# Nanobody substitutions at the interface with a PepSY domain protein

The target was a PepSY domain-containing protein from Gammaproteobacteria, possibly represented here by a single domain. Its site comprised a β-strand near the C-terminus, nearby loops and one helical residue. All structures were modelled, and all effects on binding were predicted from those models rather than measured.

Target sequence: MIKQSLLVLLTALASTQALASAKCEEHPEAERLHPLEMQKKIVNEYGFAIKKFQNSGNCYEIYGWGLNDDKSKYVQIEVYFDTKTGAIVKKEIED

Starting nanobody sequence: QVQLVESGGGLVQPGRSLRLSCAASGYTISKYMMAWYRQAPGKQRELVASIDVDGKTNYADSVKGRFTISRDNGKNTVYLQMNSLKPEDTAVYYCNVYGNDYWGQGTQVTVSS

Modelled complex:
């Protein structure tokens, strides 16, 4: 009983660490994409719908929707972006 | 348990090519920006190349046009193709998740005439 509970706890800890927020490079504010320009890029270039846009550490972060791998339906996503380049630093599909 | 294992280094003559591999376990690399770094003796570790989740790449000026980063998400592996190698490229090469502070052993690249 105790051994099985400990094993489940260890796998849960590994899963939560894998879901931790992304680390992004810190950029001076003058070098960052303006939030408007970042949101334009997210919609127009990446094709993501935005539910929530926020700062998360040194990243821009969204919760929203994007097409799944085979483009058959929109799924919930969480995505982290470099604030200067708008590059995707981490992308997670929400289940 | 997260592991990144670099391989493919060696001793080569200037002008030759090498291809480095980075096999990941405990990470699903398709979710992350991945990068190659290098550290020469007595120098700070420097970013060499990165590839984001969308597949966009960036390179240090010193390697631009000679090195190519790529990824195979199905094999959970990152590559660095190094062409036109110079003695200045001599270093231990490391792969990592961008921004992570965990480091493996790396793979030694030595470019010598």
């Amino acid at each position: 009983m105790i051994k099985q509970s400990l094993l489940v706890l260890l796998t849960a800890l590994a899963s939560t660490q894998a879901l931790a927020s992304a680390k992004c490079e810190e950029h001076p504010e003058a070098e960052r994409l303006h939030p408007l320009e970042m949101q334009k890029k997210i919609v127009n270039e990446y094709g993501f719908a935005i539910k929530k846009f926020q700062n998360s550490g040194n990243c821009y972060e969204i919760y929203g929707w994007g097409l799944n791998d085979d483009k058959s339906k929109y799924v919930q996503i969480e995505v982290y972006f470099d604030t200067k380049t708008g590059a995707i630093v981490k992308k997670e599909i929400e289940d | 348990q997260v592991q990144l294992v670099e391989s493919g280094g060696g001793l080569v003559q200037p002008g030759r090519s090498l291809r480095l591999s980075c096999a990941a376990s405990g990470y699903t690399i398709s979710k992350y920006m991945m990068a190659w770094y290098r550290q020469a003796p007595g120098k700070q570790r420097e970013l060499v190349a990165s590839i984001d989740v969308d597949g966009k790449t960036n390179y240090a000026d010193s390697v631009k046009g000679r090195f190519t980063i790529s990824r195979d998400n199905g094999k959970n592996t990152v590559y660095l193709q190094m062409n036109s190698l110079k003695p200045e490229d001599t270093a231990v090469y490391y792969c990592n998740v961008y921004g992570n502070d965990y480091w493996g052993q790396g793979t030694q690249v030595t470019v010598s005439s």

Residues were numbered sequentially along each chain, not by an antibody scheme. In the starting design, CDR1 and CDR2 formed backbone hydrogen bonds with target Ile88, Val89 and Lys91, while CDR3 reached target Glu25. Each candidate was built from the running best and compared with it.

## CDR2 and CDR1 along the target strand

The first candidate combined Asp52Pro and Asp54Phe in CDR2. Binder Asp52 had rested against target Ala87, and binder Asp54 against target Tyr46 and Ile88. Scored against the target, the pair gave a predicted loss in affinity. The complex could not be modelled reliably. Proline may have distorted the loop, or phenylalanine crowded it, but the two effects were not separated.

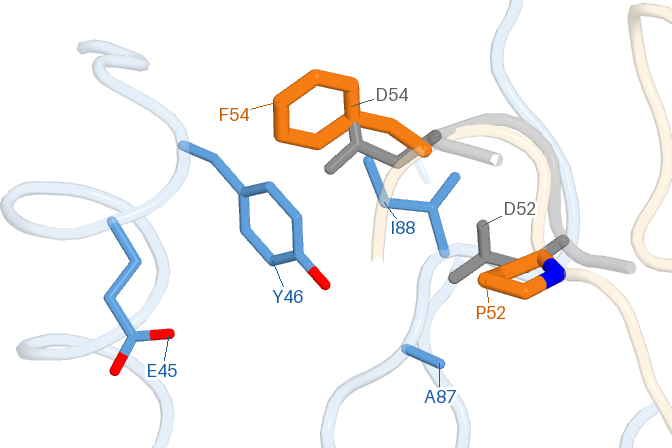
Asp52Pro and Asp54Phe, with old side chains in gray, new ones in orange, and target Glu45, Tyr46, Ala87 and Ile88 in blue. These views use one predicted model apiece and draw its polar contacts as dashes; the text follows the consensus of the predictions, so the two can differ.

Lys31Ser shortened a CDR1 residue that shared a backbone hydrogen bond with target Lys91 and lay against target Glu92, forming a salt bridge. The expected effect on affinity was detrimental. The new contacts were uncertain, but serine is short and uncharged, so loss of the salt bridge was a likely cause.

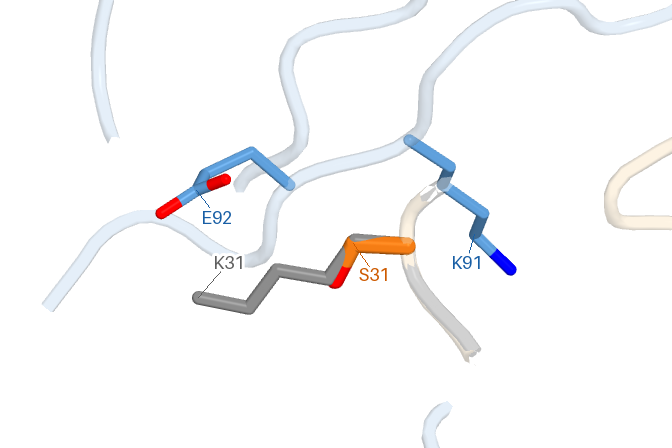
Lys31Ser, superimposed on the earlier pose, beside target Lys91 and Glu92.

Lys31Glu reversed the charge of the same partner of target Glu92. Scoring placed its predicted affinity below that of the running best. No dependable pose emerged, plausibly because two repelling carboxylates had replaced an attractive pair.

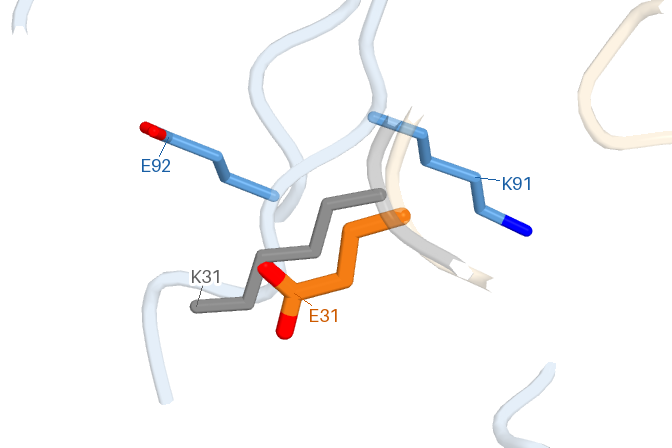
Lys31Glu beside target Lys91 and Glu92.

Tyr32Trp and Asp54Ile were introduced together. Binder Tyr32, in CDR1, had contacted target Lys90, while binder Asp54 lay against target Tyr46 and Ile88. This candidate showed a computed gain in affinity and became the running best. Trp32 retained target Lys90 and also reached target Ala22, whereas Ile54 contacted target Tyr46 alone. The larger indole may have bridged strand and loop, and a nonpolar residue may have suited the target tyrosine better than a carboxylate, but neither substitution could be credited separately.

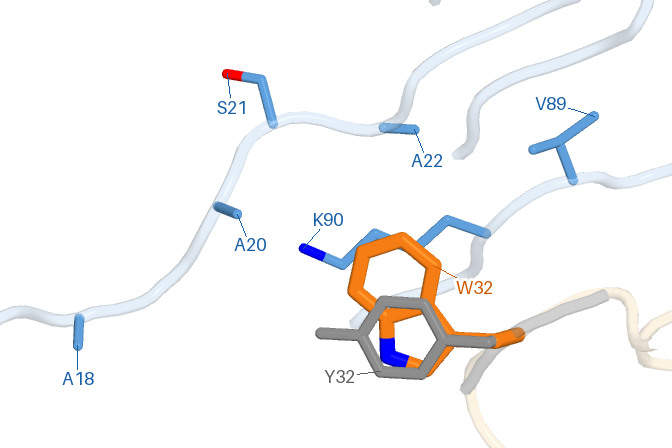
Tyr32Trp among target Ala18, Ala20, Ser21, Ala22, Val89 and Lys90.

## Contacts with the target glutamates

Tyr98Leu replaced a CDR3 residue that was hydrogen-bonded to target Glu25. The predicted effect on affinity was strongly detrimental. The nanobody could not be placed with confidence. Leucine lacks both the hydroxyl and the aromatic ring, and either could have mattered.

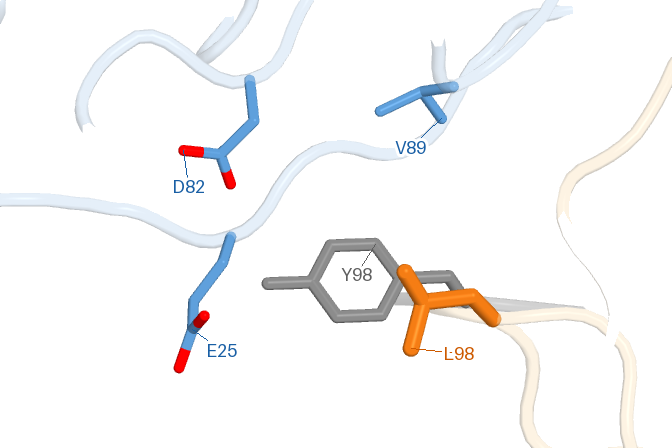
Tyr98Leu near target Glu25, Asp82 and Val89.

Lys31Leu put a hydrocarbon side chain in place of the lysine paired with target Glu92. In predicted affinity, it scored far below the running best. Its interface remained unresolved. Together with the serine and glutamate results, this suggested that the position needed the positive charge and that nonpolar contact alone was insufficient.

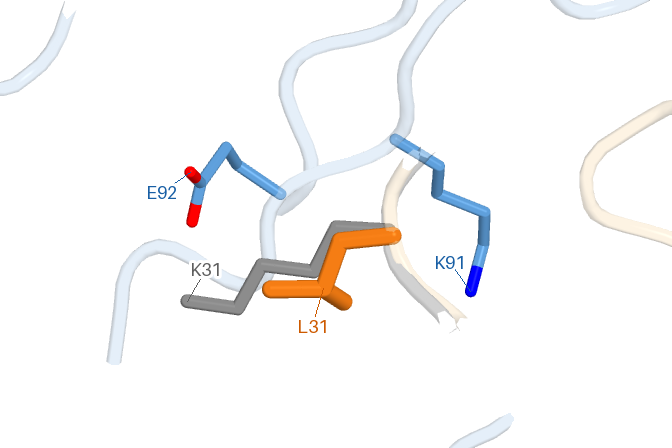
Lys31Leu, superimposed on the earlier pose, beside target Lys91 and Glu92.

Tyr98Trp exchanged the phenol bonded to target Glu25 for a larger aromatic group. Scored against the target, the variant gave a predicted loss in affinity. No reliable geometry was obtained. Aromatic character apparently did not suffice, and both replacements of Tyr98 were consistent with a role for its hydroxyl.

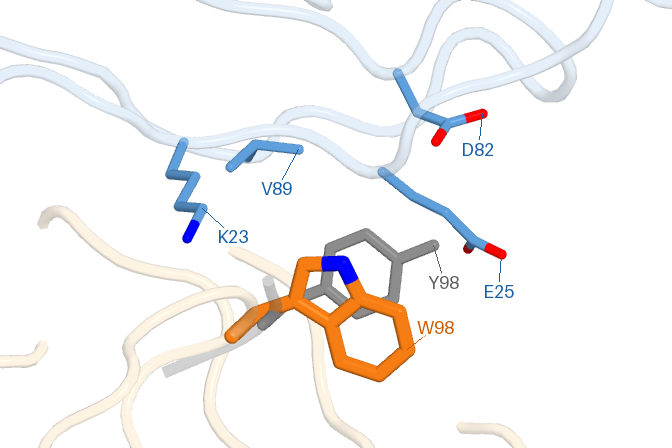
Tyr98Trp near target Lys23, Glu25, Asp82 and Val89.

## CDR2 beside target Tyr46 and Ile88

Asp52Tyr enlarged a residue that, in the running best, only grazed target Ala87 and Ile88. The computed effect on affinity was severely detrimental. The modelling did not settle on a pose, and such light contacts did not explain the size of the loss. The ring may have lacked room, or the aspartate may have supported the shape of CDR2.

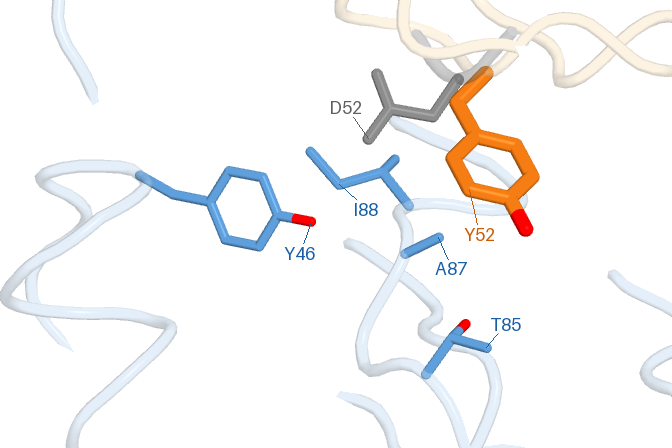
Asp52Tyr near target Tyr46, Thr85, Ala87 and Ile88.

Ile54Ala trimmed the side chain resting on target Tyr46. Scoring placed its expected affinity above that of the running best, and it was carried forward with Trp32. Ala54 still contacted target Tyr46, while binder Asp52 now sat against target Ala87 and Ile88 and hydrogen-bonded to the backbone of the latter. Removing bulk probably let the loop settle closer to the target.

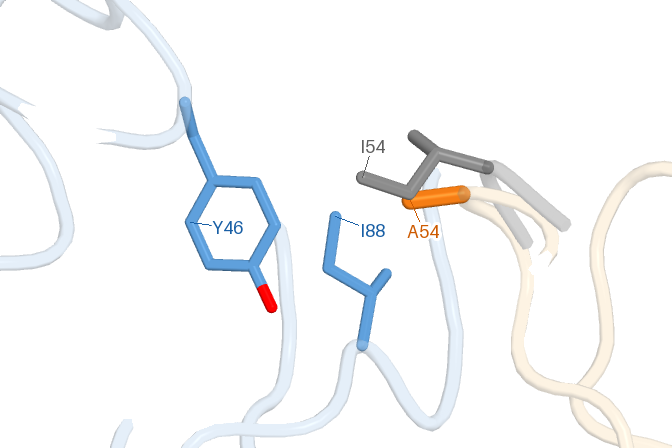
Ile54Ala beside target Tyr46 and Ile88.

Val53Tyr altered a CDR2 residue that made a backbone hydrogen bond with target Ile88 and nestled among target Ile88, Lys90 and Lys91. The variant showed a large predicted loss in affinity. Its contacts could not be established, although a long phenolic side chain seemed unlikely to fit the space occupied by a compact valine.

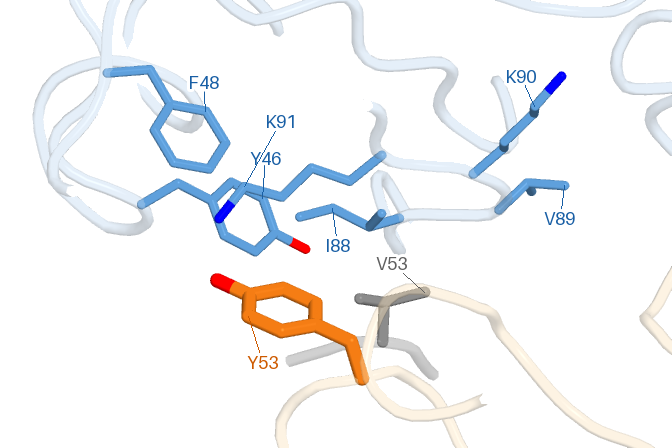
Val53Tyr among target Tyr46, Phe48 and Ile88 through Lys91.

## CDR1 and CDR3 at the target's N-terminal loop

Trp32Arg replaced the indole, which by then spanned target Ser21, Ala22 and Lys90. The expected effect on affinity was strongly detrimental. No trustworthy arrangement was found. Arginine presumably gave up a broad packing surface while bringing a like charge close to target Lys90.

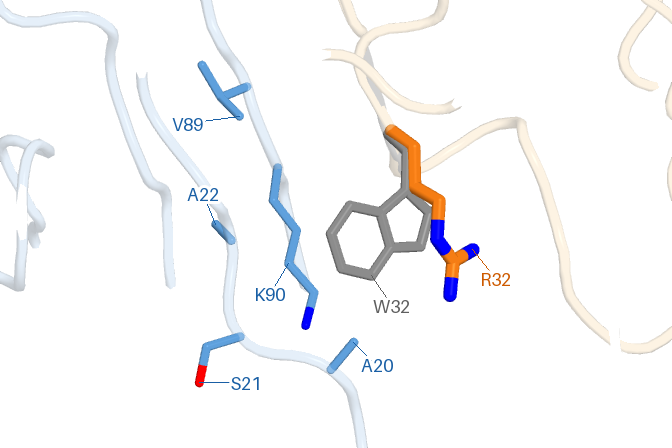
Trp32Arg, superimposed on the earlier pose, near target Ala20, Ser21, Ala22, Val89 and Lys90.

Gly99Leu added a side chain where CDR3 had only brushed target Lys23. It scored above the running best in predicted affinity and was retained. Leu99 lay across target Lys23, Cys24 and Glu25. This added packing apparently outweighed the contacts lost between binder Trp32 and target Ser21 and between binder Met33 and target Ala87.

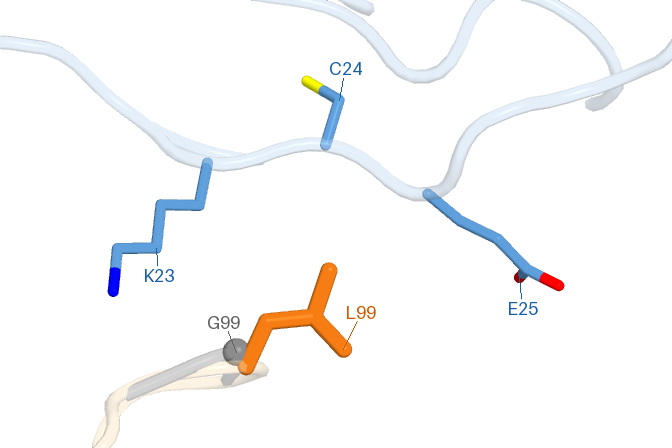
Gly99Leu beside target Lys23, Cys24 and Glu25, with the old binder superimposed on the new pose.

Leu99Pro placed a cyclic residue at the position now covering target Lys23, Cys24 and Glu25. Scored against the target, it gave a large computed loss in affinity. The pose shifted, Pro99 contacted only target Lys23 and Cys24, and a salt bridge from binder Asp101 to target Lys23 disappeared. Proline's shorter reach and constrained backbone may both have contributed.

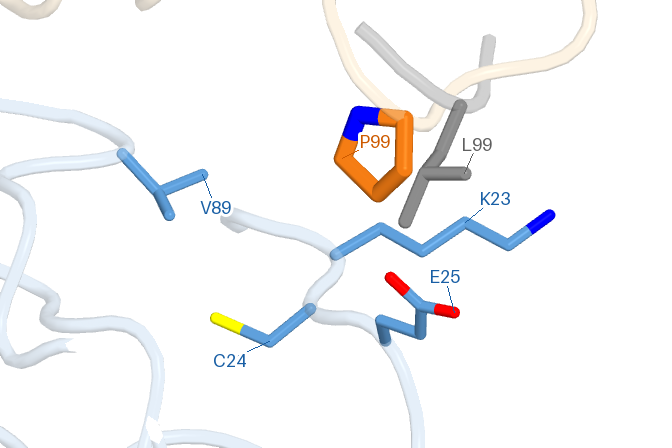
Leu99Pro near target Lys23, Cys24, Glu25 and Val89.

Leu99Asp set a carboxylate against the same stretch, target Lys23 to Glu25. The predicted effect on affinity was highly detrimental. In a shifted pose, Asp99 hydrogen-bonded to the backbone of target Glu25, and binder Met33 regained target Ala87. These contacts apparently did not compensate for the leucine packing, and desolvating a charge near a target glutamate may have added a cost.

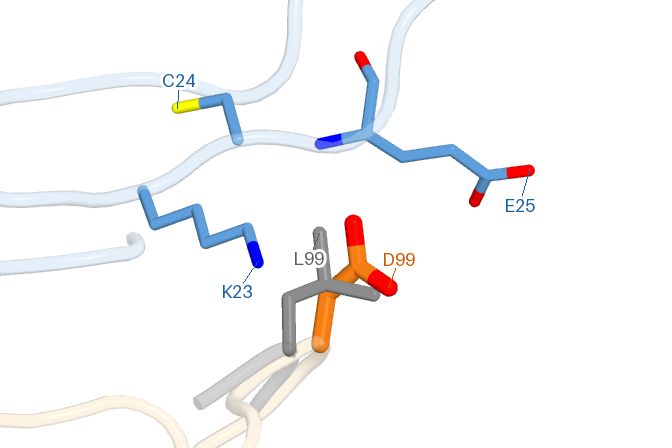
Leu99Asp beside target Lys23, Cys24 and Glu25.

## CDR2 at the strand and the outer edge of CDR1

Val53Ala reduced the side chain lodged among target Ile88, Lys90 and Lys91. Scoring placed its modelled affinity far below that of the running best. The binding geometry was uncertain. With alanine probably too small and tyrosine too large, this position appeared to require a close steric fit.

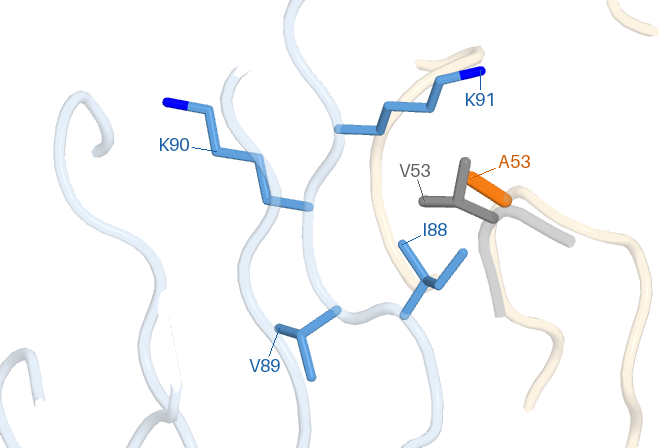
Val53Ala, superimposed on the earlier pose, beside target Ile88, Val89, Lys90 and Lys91.

Tyr27Val removed a CDR1 ring that had leaned on target Leu19. The variant showed a predicted gain in affinity and became the running best. Val27 made only glancing contact with target Ala20, but the pose shifted, bringing binder framework Val2 onto target Leu19 and binder Trp32 back to target Ser21. The benefit was therefore probably indirect, with the smaller residue allowing other parts of the nanobody to engage.

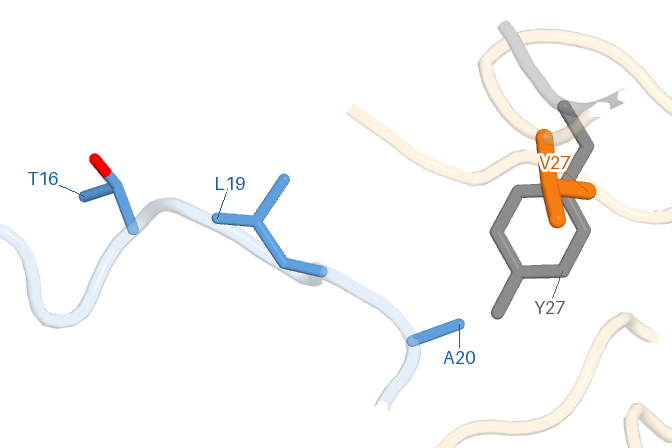
Tyr27Val near target Thr16, Leu19 and Ala20.

Asp52Asn neutralized the CDR2 residue that contacted target Ala87 and Ile88 and hydrogen-bonded to the latter's backbone. The expected effect on affinity was strongly detrimental. No well-defined complex resulted. Because asparagine is nearly the same size as aspartate, the carboxylate itself seemed important, as a hydrogen-bond acceptor or as a support for the loop. This reading also fitted the candidates bearing tyrosine or proline here.

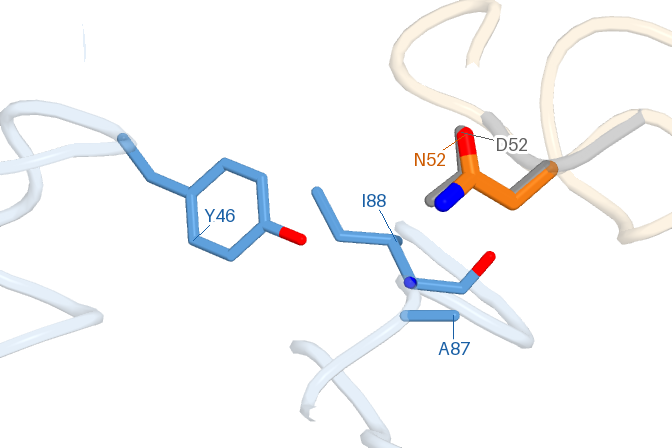
Asp52Asn, superimposed on the earlier pose, near target Tyr46, Ala87 and Ile88.

## The interface as a whole

The best design overall carried Tyr27Val, Tyr32Trp, Asp54Ala (by way of isoleucine) and Gly99Leu. Its predicted binding ranked far above that of the starting nanobody, and its interface was modelled with confidence.

Final nanobody sequence: QVQLVESGGGLVQPGRSLRLSCAASGVTISKWMMAWYRQAPGKQRELVASIDVAGKTNYADSVKGRFTISRDNGKNTVYLQMNSLKPEDTAVYYCNVYLNDYWGQGTQVTVSS

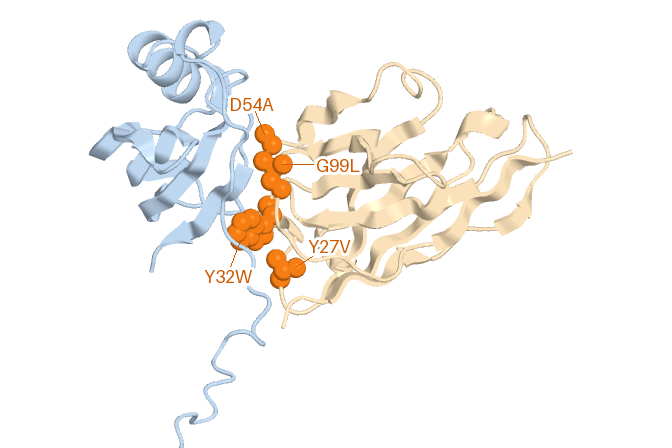
The final complex, with the target in pale blue, the binder in pale orange and side chains differing from the start as orange spheres.

The predictions favored a binder that paired its backbone with the target strand and adjoining loop, through Lys31, Met33 and Val53 bonding to target Lys91, Val89 and Ile88, respectively. Around these bonds, they favored a positive lysine at binder position 31 facing target Glu92, aspartate at 52, a closely fitting valine at 53 and a small alanine at 54 against target Tyr46.

Toward the target's N-terminal loop, the preferred binder residues were a broad aromatic at 32, a nonpolar leucine at 99 and a compact valine at 27. Binder Val2 and Asn100 added hydrogen bonds to the backbones of target Ala18 and Ser21. Tyrosine was preferred at binder position 98 when tested, although it was not among the final contacts.

The predictions argued against neutralizing binder positions 31 or 52, reversing the charge at 31, and placing arginine at 32 or proline or aspartate at 99. They also disfavored added bulk in CDR2 and any marked change in the size of binder Val53.